Target, the ATP synthase epsilon chain of Hydrogenovibrio crunogenus: MAVSMQVDIVSAEGSLFSGKADMVFAQAADGEVGILPKHTQLLTQLKPGQVRVVSGDEEDSFFINSGVLEVQPSVVTILADTAIRAEDLDQAAAEEAKRRAEDAMEQAKSDTDIARAQIELAEAVAQIQTITKLRDRLHKTGLS

Starting design, a 63-residue minibinder: SSPLMKKIFAYLRLILKYAKEMSKKELQEIVDDLEEKIKDDPDPLVRTDGNIVIIYTQVFINQ

The predicted pose of the binder on its target:
Amino acid sequence: MAVSMQVDIVSAEGSLFSGKADMVFAQAADGEVGILPKHTQLLTQLKPGQVRVVSGDEEDSFFINSGVLEVQPSVVTILADTAIRAEDLDQAAAEEAKRRAEDAMEQAKSDTDIARAQIELAEAVAQIQTITKLRDRLHKTGLS
Amino acid sequence: SSPLMKKIFAYLRLILKYAKEMSKKELQEIVDDLEEKIKDDPDPLVRTDGNIVIIYTQVFINQ
């Protein structure tokens, strides 16, 4: 009998995911965390990156720009500033955002401008990585 | 979503970006406002999400 946990991913625009899962992976400030059912309590900030919600052979993937992960033994809640399903990400827009951030870094005249450009670059790179990982997973699933 | 849910996430955005630069008085004002507004809201999601933001904000107050 599989043990599961309730997972909720919520942003200001509403609920993006609500359902049962076996595992959740998220990108905390100091690295990836993997959450299994009956995990001890945890409250941590998320950096830009992928969230994966796994239930059996199914996986849902999301990009979170920042947010808070709250873990309790049977419930995982992600409150996100912005969140989007990985399949809804626009790779061309993410590549353009990356290019703009790189250009802004080259033209930056202050430490504040550099720091802002670095944040934007990290977000764009994380979106591209999220898209790439989804595409690779779907390709392997479709070939199996 | 409801106006209160939007306010909860606006506070979350503010804390995620600026909590280390905010005074303890400013952070406490956010906690007090949320506690007052969410405690009797009939929507359990408003109470749950609001409480998560409260607890997260209190981390910075107690540093």

The site lay across the target's strands, including V10, L43, Q45, G67, V68, E70, T77, L79 and A80, and took in the loop residues S11 to S15, S66 and D81. From helix 1 of the binder, F9, L12, R13 and L16 faced this surface, as did D49, I52 and Y56 from helix 3. All structures and binding effects described here were computed, not measured. Each mutant was built on and compared with the best design so far, called the template.

The first mutant carried L16I and I52V, and its predicted affinity was much lower. In the template, binder L16 rested on target Q45, S66 and G67, and binder I52 on target E70, T77 and L79. Both mutations were conservative, moving a branch point and removing a carbon, yet the mutant could not be placed reliably on the target. The starting design remained the template.

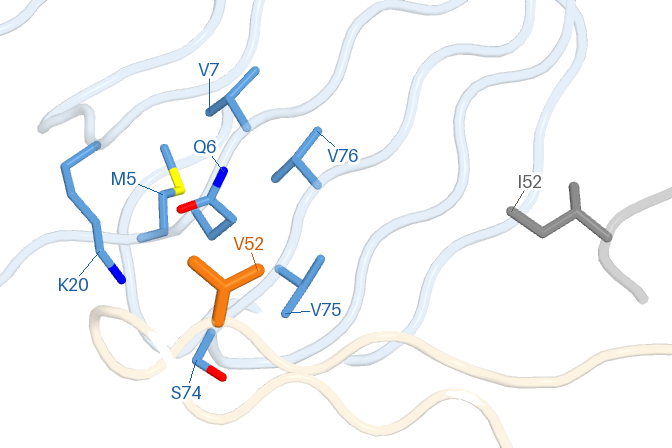
I52V, overlaid on the template's pose, with target M5, Q6, V7, K20 and S74 to V76 (old side chain gray, new orange, target residues blue). Only one of the repeated predictions is pictured each time, with dashes for its possible hydrogen bonds; a bond that most other predictions lack is treated as absent in the text.

With F9L and R13N, the modelled interaction became far weaker. The ring of binder F9 had lain against target V10, S11, A12 and L79, while binder R13 reached target D81. Leucine offers less surface and asparagine is short and uncharged, so either contact may have suffered, but the mutant's position was too uncertain to tell.

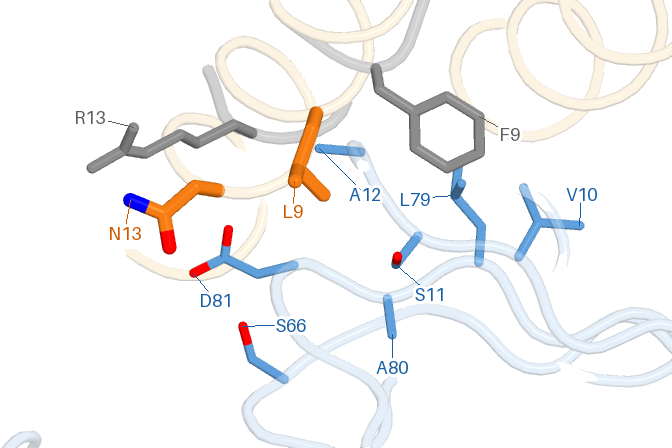
F9L and R13N beside target V10, S11, A12, L79 and D81.

L12T, L16N and Y56L together lowered predicted affinity sharply. Binder L12 had touched target L79, and binder Y56 had met target L43 and V68 while hydrogen bonding to Q45. No dependable complex emerged, plausibly because two leucines became polar as an aromatic ring was removed.

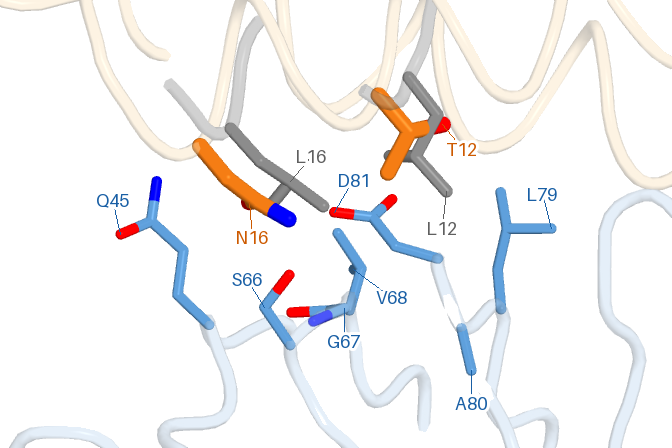
L16N and L12T with target Q45, S66, G67, V68 and L79.

The combination of S1N, L16F and Y56G gave a much weaker modelled interaction, with no clear binding mode. Binder S1, in the terminal loop, had only grazed target A12. Glycine left nothing to cover target L43 and V68 and may have loosened helix 3, although the added bulk at binder position 16 could also have contributed.

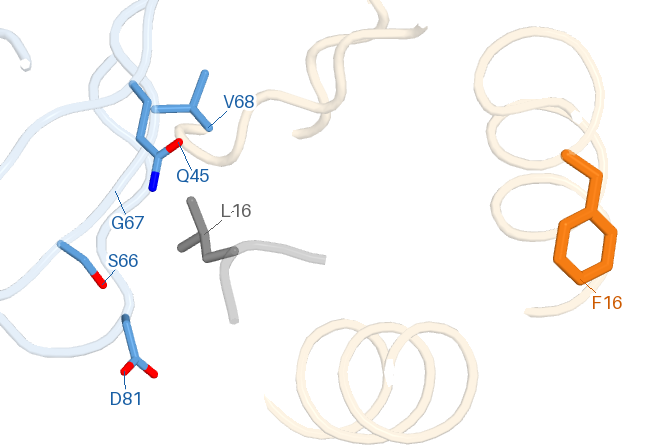
L16F, overlaid on the template's pose, near target Q45, S66 and G67.

Predicted affinity fell steeply for S1D, F9L and I52L. This mutant added a negative charge at the binder's tip, removed the ring beside target V10 and A12, and reshaped the side chain over target T77 and L79. Without a trustworthy pose, the contacts could not show which mattered.

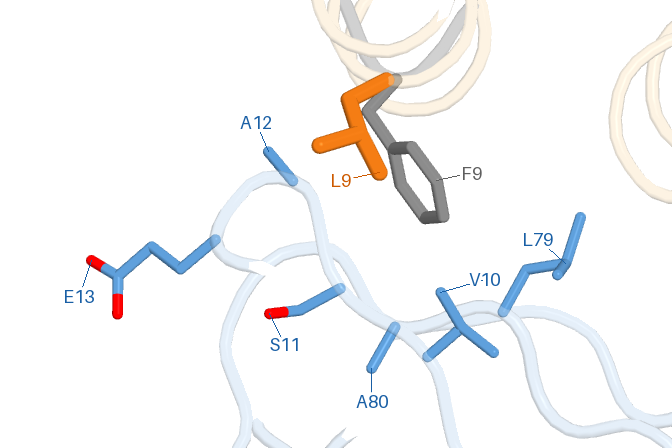
F9L, superimposed on the template, with target V10 to E13 and L79.

S1T and R13K also made the modelled interaction much weaker, and left the binder's placement unresolved. Lysine kept the positive charge available to target D81, but lacks arginine's reach and flat guanidinium group. Since binder S1 had so little contact, this suggested that charge alone was insufficient at position 13, though R13K was not tested by itself.

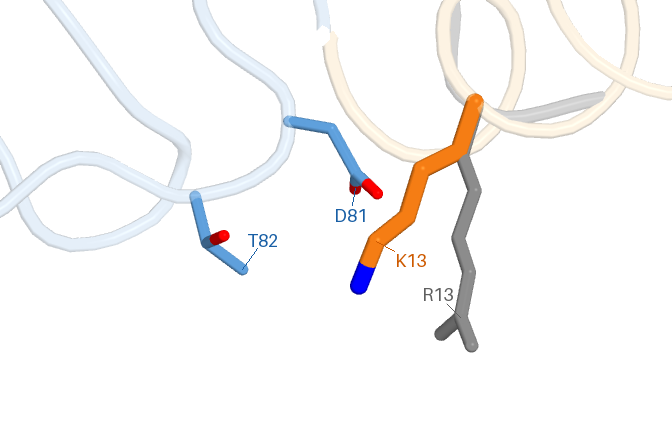
R13K, overlaid on the template's pose, beside target D81 and T82.

For S1M with R13Y, predicted affinity was far below the template's. Tyrosine retained bulk at binder position 13 but offered no charge to complement target D81. That was a possible cause, though no reliable structure supported it and the terminal mutation could not be excluded.

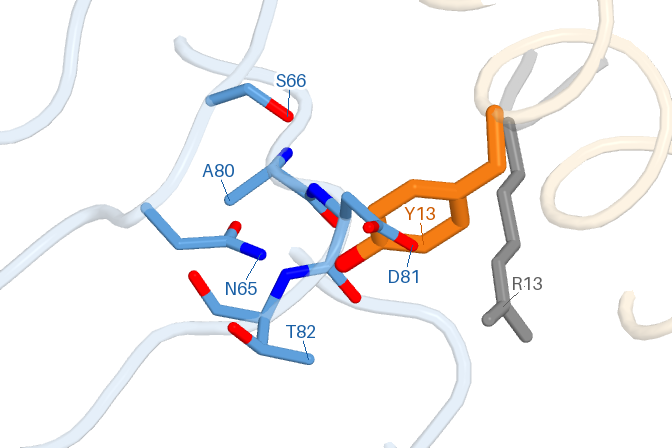
R13Y, superimposed on the template, among target N65, S66, A80, D81 and T82.

Pairing F9L with I52V weakened the modelled interaction greatly. Binder F9 and I52 had converged on target L79 from different helices. Shrinking both probably left that hydrophobic side chain less well covered, and the mutant found no convincing position.

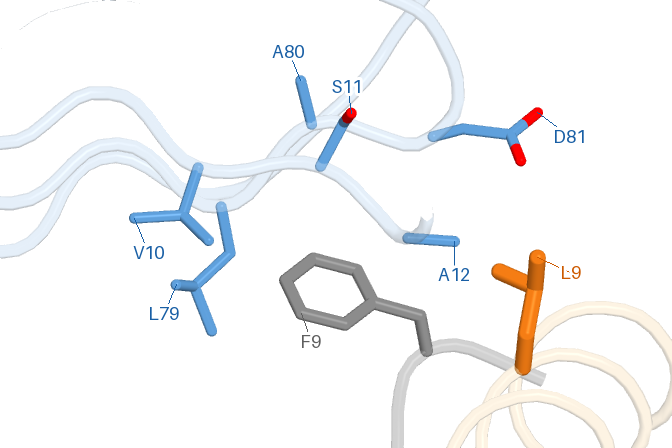
F9L, overlaid on the template's pose, with target V10 to A12 and L79 to D81.

The F9L and R13P mutant had much lower predicted affinity and no well-defined pose. Besides giving up the ring near target V10 and the charge near target D81, it put proline within helix 1. Proline cannot donate a backbone hydrogen bond, so the helix itself may have been disturbed.

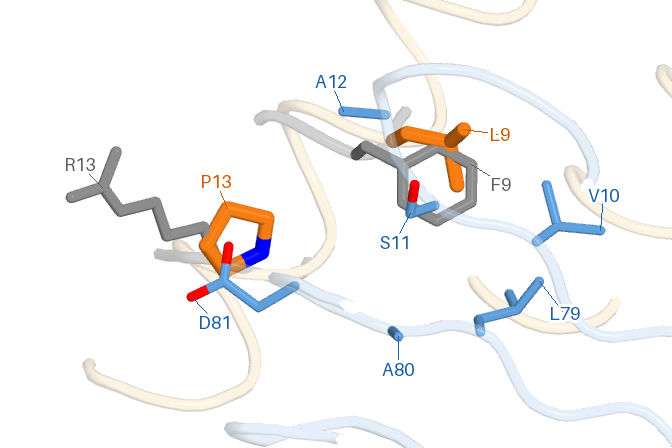
F9L and R13P near target V10, S11, A12, L79 and D81.

L12F, L16I and D49L left predicted affinity about unchanged. Where binder L12 had touched only target L79, F12 spread over G67, V68, L79, A80 and D81. Binder I16 kept the partners of L16, and L49 added target V10 to the aspartate's contact with L79. Meanwhile, binder I52 lost its contact with target L79. Broader hydrophobic coverage thus brought no net gain, and these mutations were not carried forward.

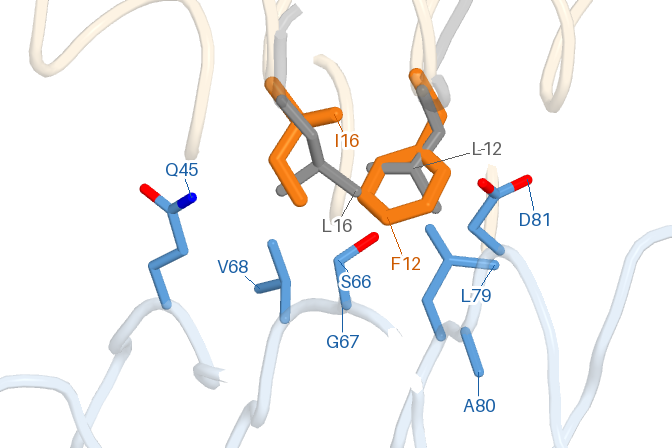
L16I and L12F against target Q45, S66 to V68 and L79 to D81.

With F9V, L12E and Y56K, the modelled interaction got far weaker. The original side chains had covered target V10, L43, V68 and L79, all nonpolar. Burying glutamate or lysine there would be costly, and valine is much smaller than phenylalanine, which may explain why no credible complex was obtained.

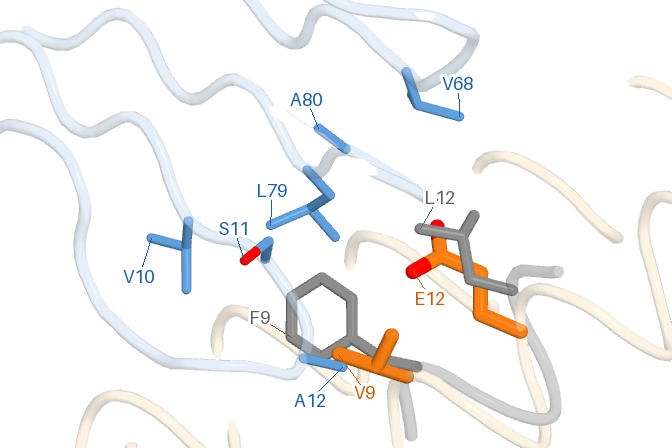
F9V and L12E, overlaid on the template's pose, with target V10, A12, V68 and L79.

A large drop in predicted affinity followed F9L and T48K, and the binding mode became uncertain. Binder T48 had made no consistent contact with the target, so loss of the F9 ring from target V10, S11, A12 and L79 seemed the likelier cause. An effect of the new lysine remained possible.

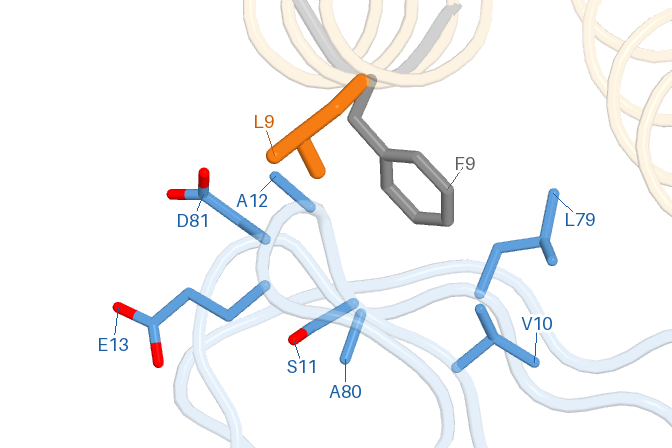
F9L, superimposed on the template, beside target V10 to E13 and L79 to D81.

F9S, D49L and I55L lowered predicted affinity, though less severely. Serine removed most of the side chain that had met target V10 and L79. On helix 3, leucine replaced a charge beside target L79 and an isoleucine that only brushed target L43. The pose was unreliable, so the contacts did not explain the smaller loss.

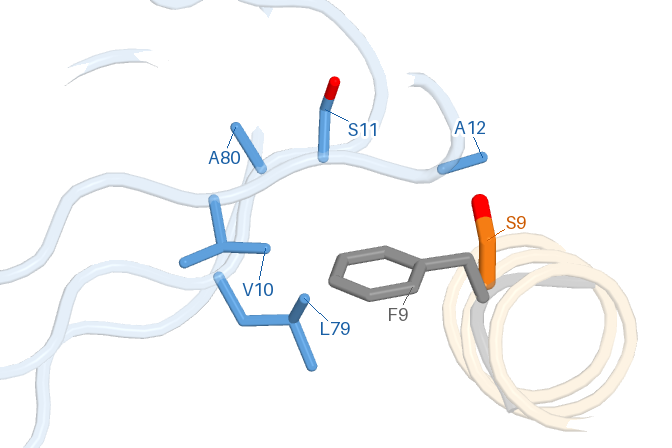
F9S with target V10, S11, A12, L79 and A80.

With I52L and Y56F, the modelled interaction became far stronger. Binder L52 kept target E70, T77 and L79 and also reached V68. Binder F56, lacking the hydroxyl, gave up the hydrogen bond to target Q45 and the contact with L43, and lay against Q45 and V68. Target Q45 now hydrogen bonded to the backbone of binder L16. Closer nonpolar packing around target V68, with a new partner for Q45, may have accounted for the gain, but neither mutation was isolated. This mutant became the template.

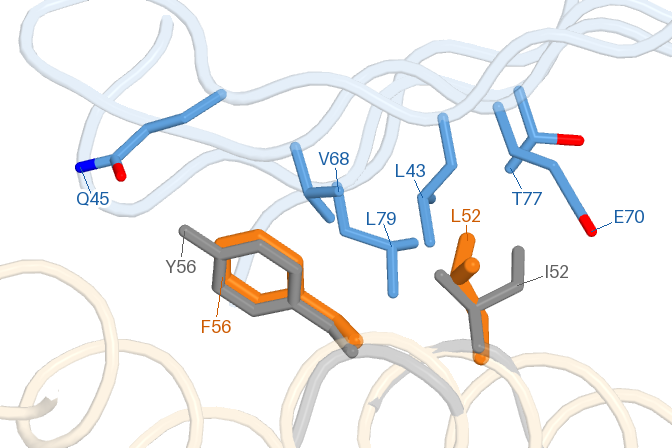
I52L and Y56F against target L43, Q45, V68, E70, T77 and L79.

The next mutant combined D49V, I55K and the reversion L52I, and its predicted affinity was higher again. Binder V49 touched target V10 as well as L79, a nonpolar setting that should suit valine better than aspartate. Binder K55 exchanged a glancing contact with target L43 for a salt bridge to E70. The restored I52 no longer reached target V68, and the backbone hydrogen bond from binder L16 disappeared. Elsewhere, binder S1, M5 and L45 gained contacts with target E13, A12 and V10, respectively. The valine and the salt bridge were both plausible contributors, and this mutant took over as the template.

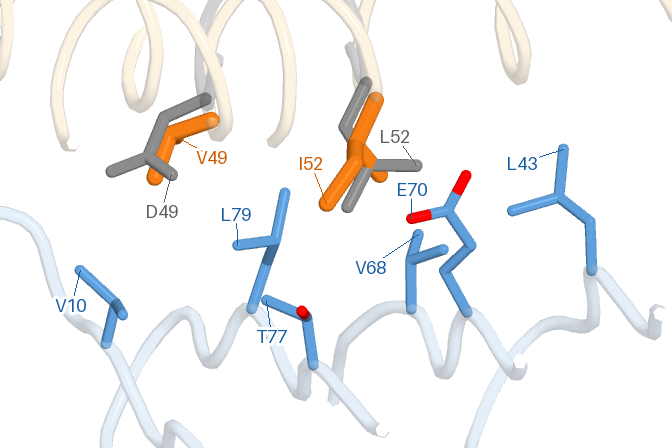
L52I and D49V with target V10, V68, E70, T77 and L79.

On that template, F9Y, V49N and I52H made predicted affinity much lower. All the replaced residues had touched target L79, and binder F9 and V49 also shared target V10. Each mutation brought a polar group to this cluster, probably making it harder to bury, and the mutant could not be positioned with confidence.

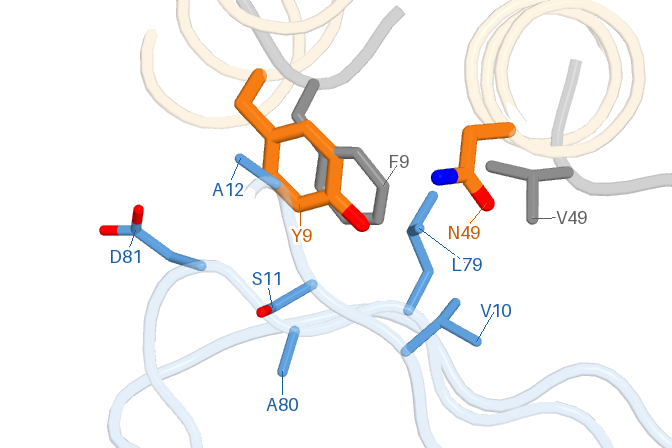
F9Y and V49N beside target V10 to A12 and L79 to D81.

F9P, L16R and I52L produced a much weaker modelled interaction. Binder P9 retained target S11 and A12 but lost V10, L79 and A80. Binder R16 traded packing on target Q45 and G67 for a hydrogen bond to S66 and a salt bridge to D81, while L52 gained target V68 and lost L79. Binder S1 let go of target A12 and E13, M5 shifted from target A12 to V10, and L12 picked up target V68. The new contacts apparently could not make up for those lost, notably around target L79.

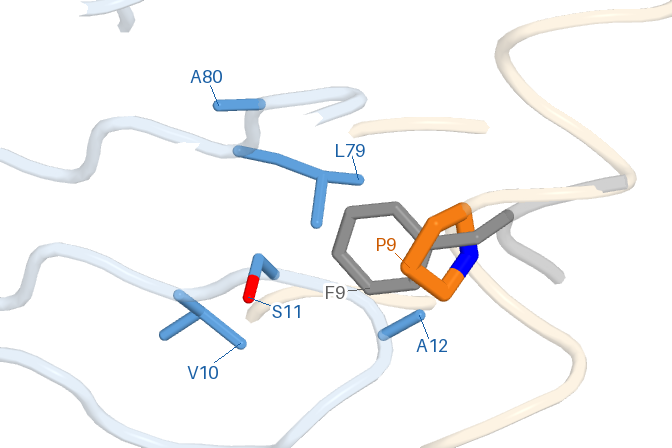
F9P near target V10, S11, A12, L79 and A80.

I52V with F56Y made essentially no difference to predicted affinity. Binder V52 held target E70 and L79 but fell short of T77. Binder Y56 kept the contacts of F56 with target L43 and V68, and hydrogen bonded to Q45 instead of packing against it. Tyrosine was therefore acceptable in this setting, a reason not to assign the earlier gain to Y56F alone. The template was retained.

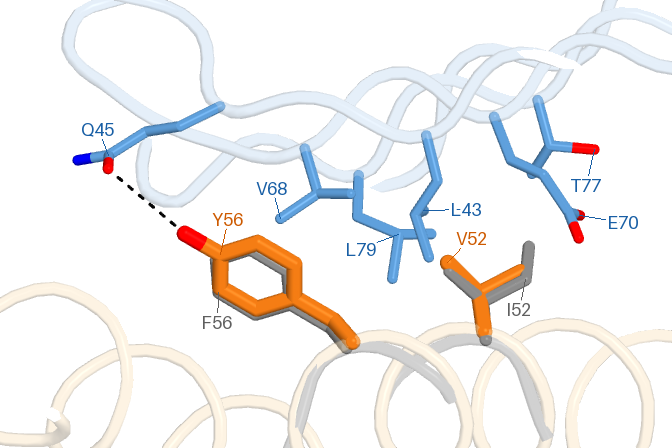
I52V and F56Y against target L43, Q45, V68, E70, T77 and L79.

The best design overall carried D49V, I55K and Y56F, and its predicted affinity was far higher than that of the start: SSPLMKKIFAYLRLILKYAKEMSKKELQEIVDDLEEKIKDDPDPLVRTVGNIVIKFTQVFINQ

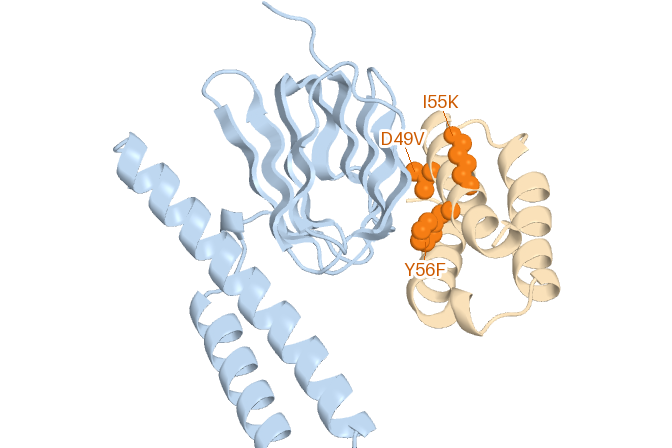
The whole final complex, with the target pale blue, the binder pale orange and the side chains that differ from the start as orange spheres.

The predictions favored a binder that covered target V10 and L79 with nonpolar side chains. In the confidently modelled final complex, binder F9, L12, L45, V49 and I52 did this, while L16 lay on target Q45 and G67 and F56 covered L43, Q45 and V68. Phenylalanine was preferred at binder position 9, where every replacement fared worse, though always alongside other mutations. Position 56 suited an aromatic ring, either phenylalanine or tyrosine. Positions 16 and 52 suited aliphatic residues, with the acceptable shape depending on the accompanying mutations, and position 12 accommodated phenylalanine in one combination.

Around that hydrophobic centre, the predictions favored positive side chains facing the target's acids, with binder R13 forming a salt bridge to D81 and K55 to E70. They also favored keeping binder S1, which in the final design hydrogen bonded to the backbone of target A12. They disfavored combinations that replaced R13, put polar or charged groups at binder positions 9, 12, 16 or 52, removed the ring at 56, or introduced proline or glycine into the contacting helices.